The target is signal peptidase I from Oceanibaculum pacificum.

Target sequence: MRVLGTSLEPRIHNGATVDALIGEDCAFRTTKGNILLFVSGAQSIPLAKVVAAEPGDRWSVGADGGIIVNDEPLRNSAGAPYRLTADRSALLRLYQTEYAGVIPEGTYLLMGERPDGSLDSSQLGLVHRKDVIGKIERVHE

Starting binder sequence: PPFTRAELEQMLRAVENLRRDADRFPDNPAQREQIKRRSDELYERIRARLDALDASEDGGGQQ

Backbone model:
Amino acid sequence: MRVLGTSLEPRIHNGATVDALIGEDCAFRTTKGNILLFVSGAQSIPLAKVVAAEPGDRWSVGADGGIIVNDEPLRNSAGAPYRLTADRSALLRLYQTEYAGVIPEGTYLLMGERPDGSLDSSQLGLVHRKDVIGKIERVHE
Amino acid sequence: PPFTRAELEQMLRAVENLRRDADRFPDNPAQREQIKRRSDELYERIRARLDALDASEDGGGQQ
């Protein structure tokens, strides 16, 4: 198994690199705002998305495509609220209703940065813990 | 409150549209298959809810 370590050294780099926690430890250190690595199928390329809601959080998706988590409007990294398309809102409302407005145990709402939706939970549904393969600890250059 | 038939039908259409949308992202075949597999799973879950609604209506629903 390949594991990405952490580095304290300054870096000179042609592109960005990350230190990621891989495997069993990522679940114990996940909080909202962390970036998780996950797959959605056996040979899939991993995706990296932000934890917008975690197990036990209350959440809802409104008719305007906005997302509320624990009574607060969900915002991307730029501070903009989400305005999901109708199709993406309908998908997430299925999950919201199926689980009575609470993120179920072992799942996450993972979101990208686009206000109208990314290749994230608004496309793929809630992401199960079994599909999480790591967590980004540090972004270098 | 539970979803209406109209809402469930809208959700089926949304899932089908999102499945088709996967073909608009040509850069990653593995992600495309991942989206399609998830969409098929969601389709079945919505269909199960429609079946349950049909059973409720056949049983003489509440007022």

Every structure and every binding outcome described here is a computer prediction; none has been measured in the laboratory.

Is the I35V, R38E variant a weaker or stronger partner for the target than the starting design, which serves as the first reference?

Result: Apparently neither; predicted binding is about the same, and the reference stays. Both positions are on the binder's second helix. In the reference, Ile35 rests on the target's Gln123 and Leu124, while the Arg38 side chain hydrogen-bonds to the backbone of Leu124 and Leu126 and also lies against Leu124. In the variant the binder sits differently: Val35 meets target Thr97 and Glu98, and Glu38 only grazes Leu94. Because the whole pose changes, this is no clean test of either side chain.

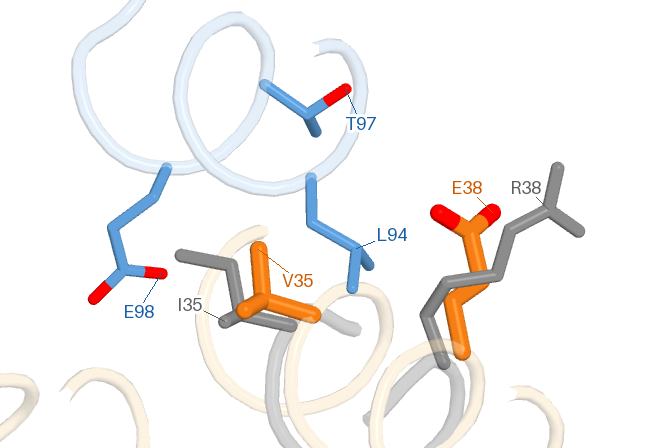
I35V, R38E with the old binder laid onto the new pose: old side chains gray, new ones orange, and target residues Leu94, Thr97 and Glu98 blue. In every panel, a dashed line is a polar contact in that particular model; the text follows the consensus of the predictions, so the two can differ.

Would the A14Q variant hurt the binder's grip on the target?

Result: Yes, it is predicted to weaken binding, so the reference is kept. Ala14 is on the first helix, where its small side chain sits against the target's Asp87. With glutamine there, the model gives no pose that can be trusted, so the new contacts are unknown. A likely reason is size: the longer side chain may not fit where alanine does.

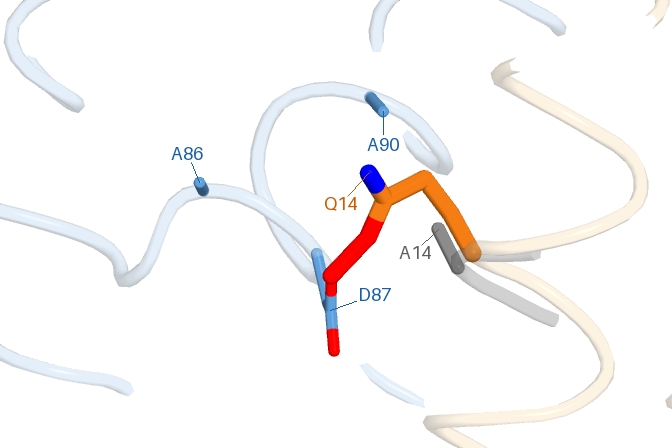
A14Q, with target residues Ala86, Asp87 and Ala90.

Weaker or stronger: the binder with I35H?

Result: Weaker, by prediction, and the mutation is not carried forward. In the reference, Ile35 lies against the target's Gln123 and Leu124. The histidine variant has no reliable predicted pose, so what replaces those contacts cannot be said. One inference is that this spot prefers a compact side chain to a polar ring.

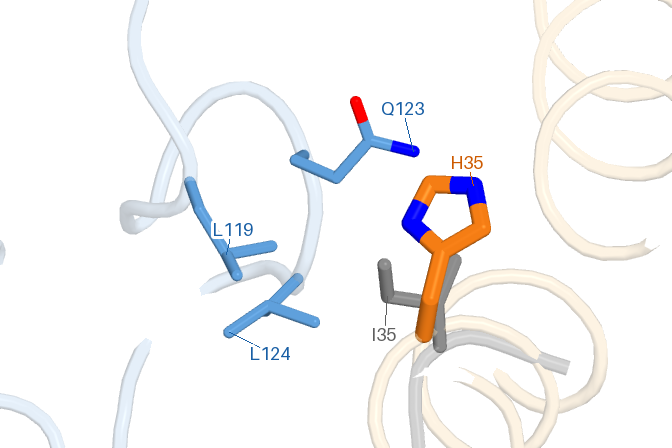
I35H laid onto the earlier design's pose, with target residues Leu119, Gln123 and Leu124.

Should I prioritize Q34Y when choosing which binders to make?

Result: Yes, prioritize it; predicted binding rises by a large margin, and this variant becomes the reference. Gln34, on the second helix, touches the target's Ser40 and hydrogen-bonds to Ser44. Tyr34 instead lies against Phe38, Val39 and Asp131, and hydrogen-bonds to Asp131. Elsewhere, binder Gln10 gains a hydrogen bond to Asp87 and Arg37 a salt bridge with Asp131, while Leu18 and Ile35 give up some contacts. The gain probably reflects tyrosine's double character: an aromatic ring for Phe38 and Val39, and a polar group for Asp131.

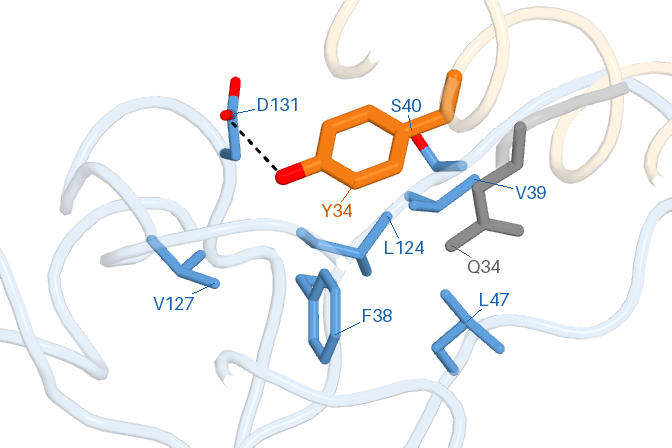
Q34Y, with target residues Phe38, Val39, Ser40, Leu47, Leu124, Val127 and Asp131.

Could you be kind and say whether after Y34R the binder attaches to the target better than before?

Result: No, it is predicted to attach far less well, and Tyr34 stays. Arginine's positive charge might seem a good match for the target's Asp131, but the variant yields no dependable pose in which to check that. What is certainly gone is the aromatic ring that met Phe38 and Val39. Charge alone, it seems, does not make up for it.

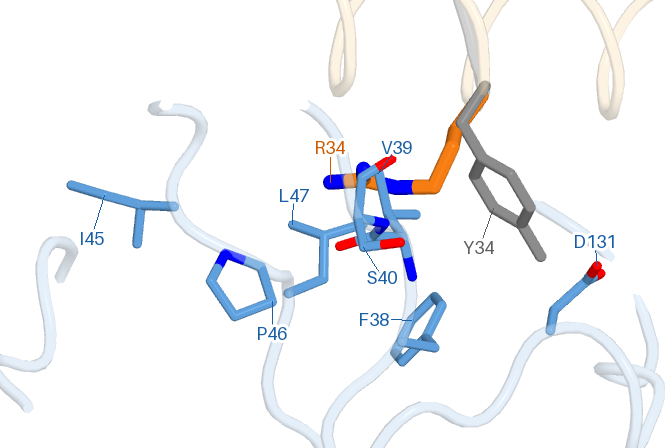
Y34R laid onto the earlier design's pose, with target residues Phe38, Val39, Ser40, Ile45, Pro46, Leu47 and Asp131.

Does P2A, R38M hurt the binder's binding?

Result: No, predicted binding is essentially unchanged, and the reference stands. Pro2, in the loop before the first helix, touches the target's Thr97; Ala2 hardly reaches it. Met38 loses the arginine's hydrogen bonds to the backbone of Leu124 and Leu126 but still lies against Leu124. Tyr34 also loses its hydrogen bond to Asp131. The greasy contact with Leu124 may be what matters most at position 38, though the paired mutations cannot be judged separately.

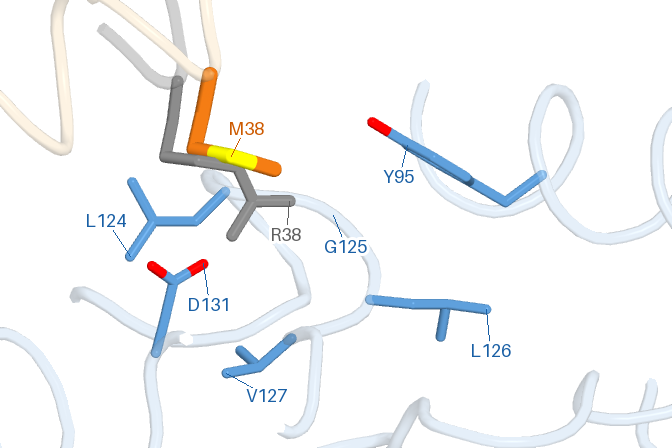
R38M, with target residues Tyr95, Leu124, Gly125, Leu126, Val127 and Asp131.

Is the R37M variant a weaker or stronger partner for the target?

Result: Apparently neither; the prediction barely moves, and the reference is retained. Arg37, on the second helix, forms a salt bridge with the target's Asp131. Met37 has no charge to offer and makes no lasting contact. Meanwhile Tyr34 gains contact with Leu124, and Arg45 with Leu94. Those gains may offset the lost salt bridge, which looks dispensable here.

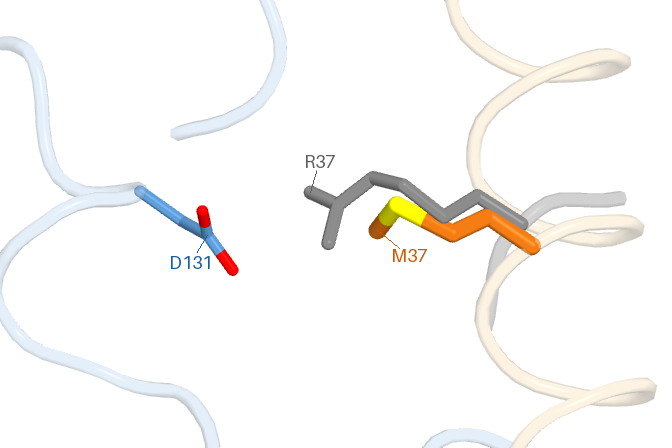
R37M, with target residue Asp131.

Would the A30I, R49A variant hurt the binder's grip on the target?

Result: Yes, it is expected to weaken binding, and neither mutation is kept. Both positions are on the second helix. Ala30 lightly touches the target's Val39, Ser40, Gly41 and Ser44; Ile30 presses more firmly on Ser40, Gly41 and Ser44. Arg49 lies against Leu94, whereas Ala49 makes no stable contact. Ile35 gains contact with Leu124. Alanine may simply be too short to reach the target at position 49, but the pairing leaves the blame unassigned.

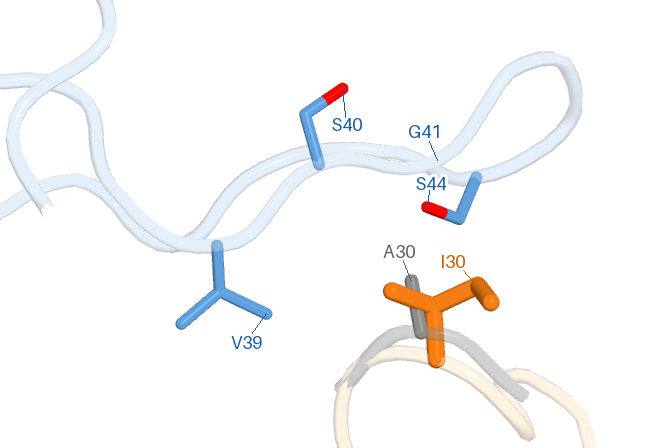
A30I, with target residues Val39, Ser40, Gly41 and Ser44.

Weaker or stronger: the binder with I35T?

Result: Neither, according to the prediction, and Ile35 remains in the reference. In the current pose Ile35 touches the target's Leu119; Thr35 touches Leu124 instead. Ala14 gains contact with Leu91, and Tyr34 with Leu124. Threonine is more polar than isoleucine but still compact, which may be why it is tolerated.

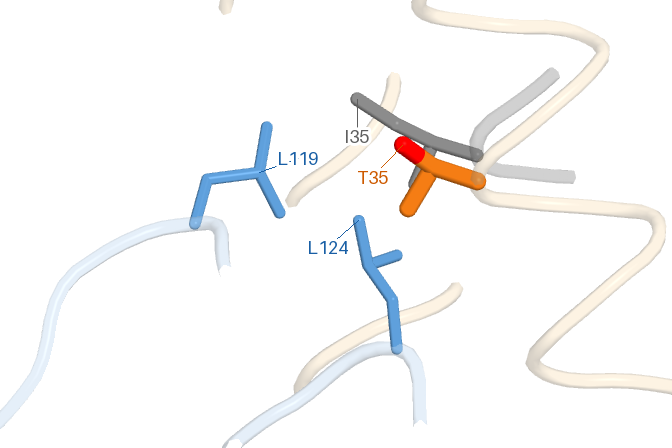
I35T, with target residues Leu119 and Leu124.

Should I prioritize R38K when choosing which binders to make?

Result: No particular reason; predicted binding is about level, and the reference does not change. Arg38 lies against the target's Leu124 and hydrogen-bonds to the backbone of Leu124 and Leu126. Lys38 keeps the contact with Leu124 and the bond to the backbone of Leu126. Arg45 gains contact with Leu94, while Tyr34 loses its hydrogen bond to Asp131. Lysine is also long and positively charged, so it plausibly does most of arginine's work.

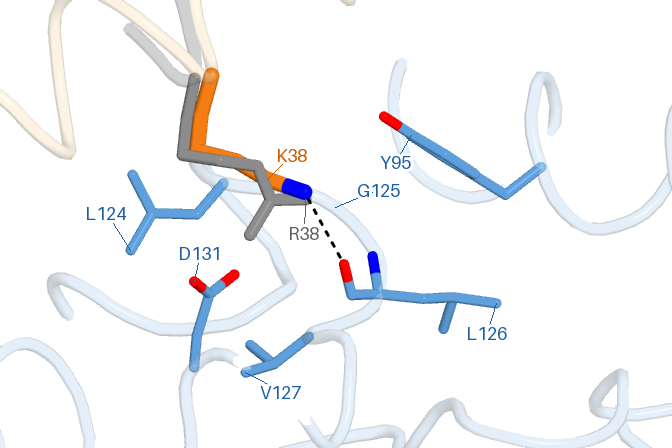
R38K, with target residues Tyr95, Leu124, Gly125, Leu126, Val127 and Asp131.

Could you be kind and say whether after R49Y the binder attaches to the target better than before?

Result: Yes, it is predicted to attach better, and this variant becomes the reference. Arg49, near the end of the second helix, touches only the target's Leu94. Tyr49 covers both Leu94 and Glu98 and adds a hydrogen bond to Glu98. Gln10 also gains contact with Ala90, while Phe3 loses Arg93. Tyrosine probably helps by offering an aromatic face to the leucine and a polar group to the glutamate.

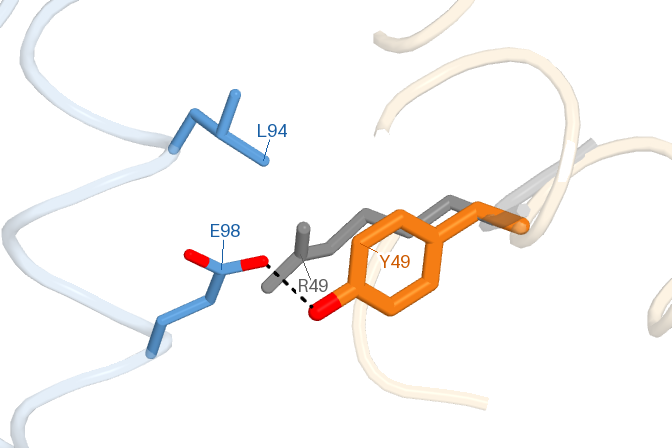
R49Y, with target residues Leu94 and Glu98.

Does Y49H hurt the binder's binding?

Result: No, predicted binding is essentially unchanged, and Tyr49 stays. His49 keeps the hydrogen bond to the target's Glu98 but gives up the contact with Leu94, which Arg45 now picks up. Histidine is also a ring with polar character, so it may preserve enough of what tyrosine does.

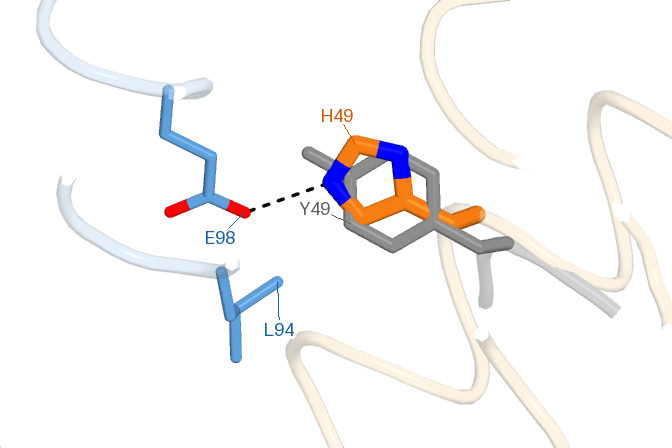
Y49H, with target residues Leu94 and Glu98.

Is the R13K variant a weaker or stronger partner for the target?

Result: Apparently neither; predicted binding holds, and the reference is unchanged. Position 13 is on the first helix, at the edge of the contact, and both arginine and lysine only brush the target's Asp87. Gln10 loses its packing against Asp87. Swapping one positive side chain for another probably alters little at so light a contact.

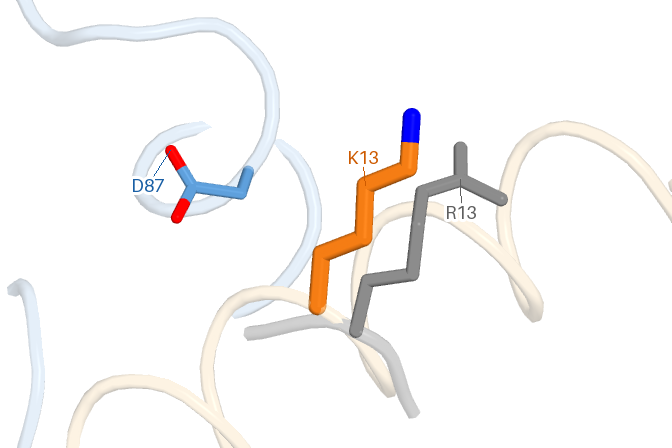
R13K, with target residue Asp87.

Would the Y49S variant hurt the binder's grip on the target?

Result: Yes, it is predicted to weaken binding severely, so Tyr49 is kept. Ser49 barely meets the target's Leu94 and loses both the contact and the hydrogen bond to Glu98. Phe3 regains Arg93, but Gln10 loses Ala90. Serine is polar, yet it is probably too small to fill tyrosine's place.

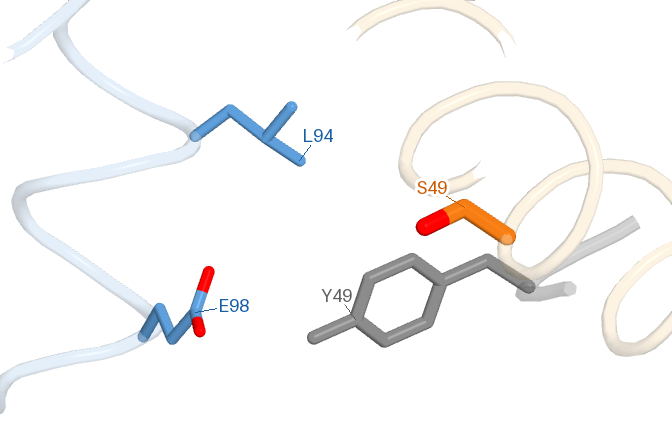
Y49S, with target residues Leu94 and Glu98.

Weaker or stronger: the binder with N28D, Q31V?

Result: Stronger, by prediction, and both mutations enter the reference. Asn28, in the loop between the helices, hydrogen-bonds through its side chain to the backbone of the target's Ile45; Asp28 bonds to Ser44 instead and rests against it. On the second helix, Gln31 also bonds to the backbone of Ile45 and touches Leu47; Val31 keeps only the Leu47 contact. Phe25 gains Leu119, and Arg38 gains a salt bridge with Asp131. Greasy valine is a natural match for Leu47, but the two mutations share the credit.

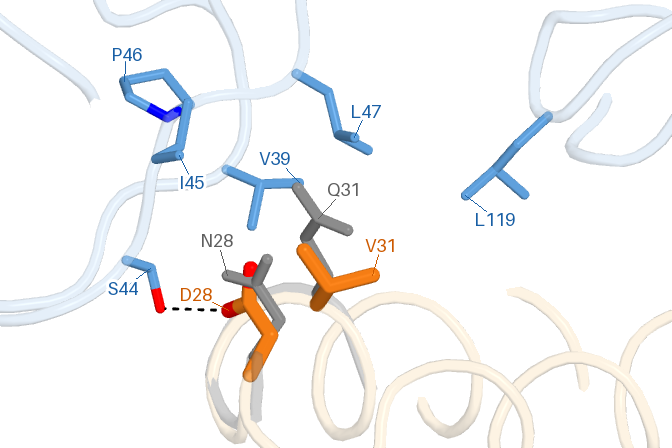
Q31V and N28D, with target residues Val39, Ser44, Ile45, Pro46, Leu47 and Leu119.

Should I prioritize L18G when choosing which binders to make?

Result: No, deprioritize it; predicted binding falls, and Leu18 stays. Leu18, on the first helix, lies against the target's Gln123 and Leu124. Gly18 has only a hydrogen bond from its own backbone to Gln123. Gln10 loses its contacts with Asp87, and Leu42 loses Leu91. The likely cause is the missing greasy side chain.

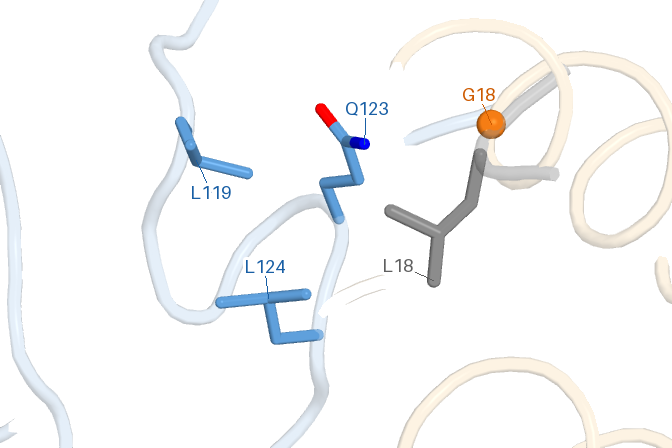
L18G, with target residues Leu119, Gln123 and Leu124.

Could you be kind and say whether after F25Q, R45L the binder attaches to the target better than before?

Result: No, it is predicted to attach less well, and the reference is kept. Phe25, in the loop between the helices, touches the target's Leu119; Gln25 finds no lasting partner. On the second helix, Arg45 bonds to Tyr95 and forms a salt bridge with Glu98; Leu45 merely lies against Leu94 and Glu98. Pro2, Phe3 and Met11 gain contacts, while Gln10, Asn17 and Leu18 lose some. An uncharged leucine is a poor substitute beside Glu98, but the loss cannot be pinned on one mutation.

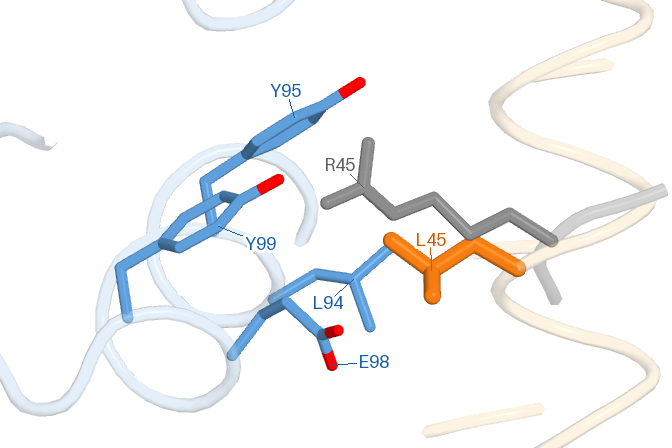
R45L, with target residues Leu94, Tyr95, Glu98 and Tyr99.

Does Q10R, A30G hurt the binder's binding?

Result: Yes, it is predicted to hurt binding, and neither mutation is adopted. Gln10, on the first helix, touches the target's Ala86, Asp87 and Ala90 and hydrogen-bonds to Asp87. Arg10 keeps the alanines and forms a salt bridge with Asp87. Gly30 gains a backbone hydrogen bond to Ser44. Arg38 loses its salt bridge with Asp131, but the contacts as a whole do not clearly explain the decline.

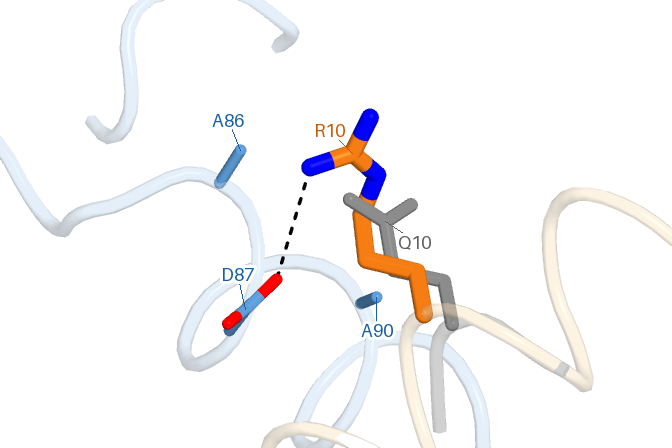
Q10R, with target residues Ala86, Asp87 and Ala90.

The best design is therefore the reference carrying Q34Y, R49Y, N28D and Q31V, predicted to bind far better than the starting design.

Final binder sequence: PPFTRAELEQMLRAVENLRRDADRFPDDPAVREYIKRRSDELYERIRAYLDALDASEDGGGQQ

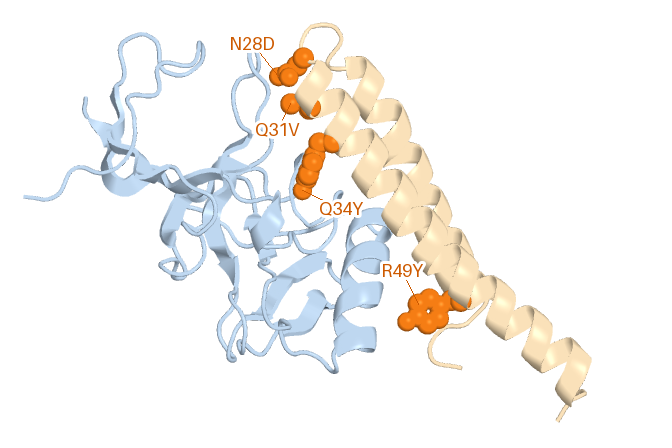
The whole final complex, target pale blue and binder pale orange, with the side chains that differ from the start as orange spheres.

What does this target want from a binder? The predictions favor tyrosine at position 34 most clearly, where an aromatic ring meets Phe38 and Val39 and a polar group meets Asp131; glutamine and arginine both do much worse. At position 49 they favor a ring that can hydrogen-bond to Glu98: tyrosine beats arginine, histidine roughly matches it, and serine fails badly. Position 18 needs a greasy side chain for Leu124, and position 14 a small one beside Asp87.

Other positions are more forgiving. Position 35 accepts isoleucine or threonine but not histidine. Position 38 tolerates lysine, and methionine in a paired test, while the salt bridge from position 37 appears expendable. Aspartate at 28 with valine at 31 is favored as a pair. Keeping Phe25 with Arg45, and Gln10 with Ala30, is also the safer choice, though paired tests leave each residue's share unsettled. Above all, avoid trading a side chain that fills its site for one too small to reach the target, and do not assume that an added charge or a new contact will improve binding.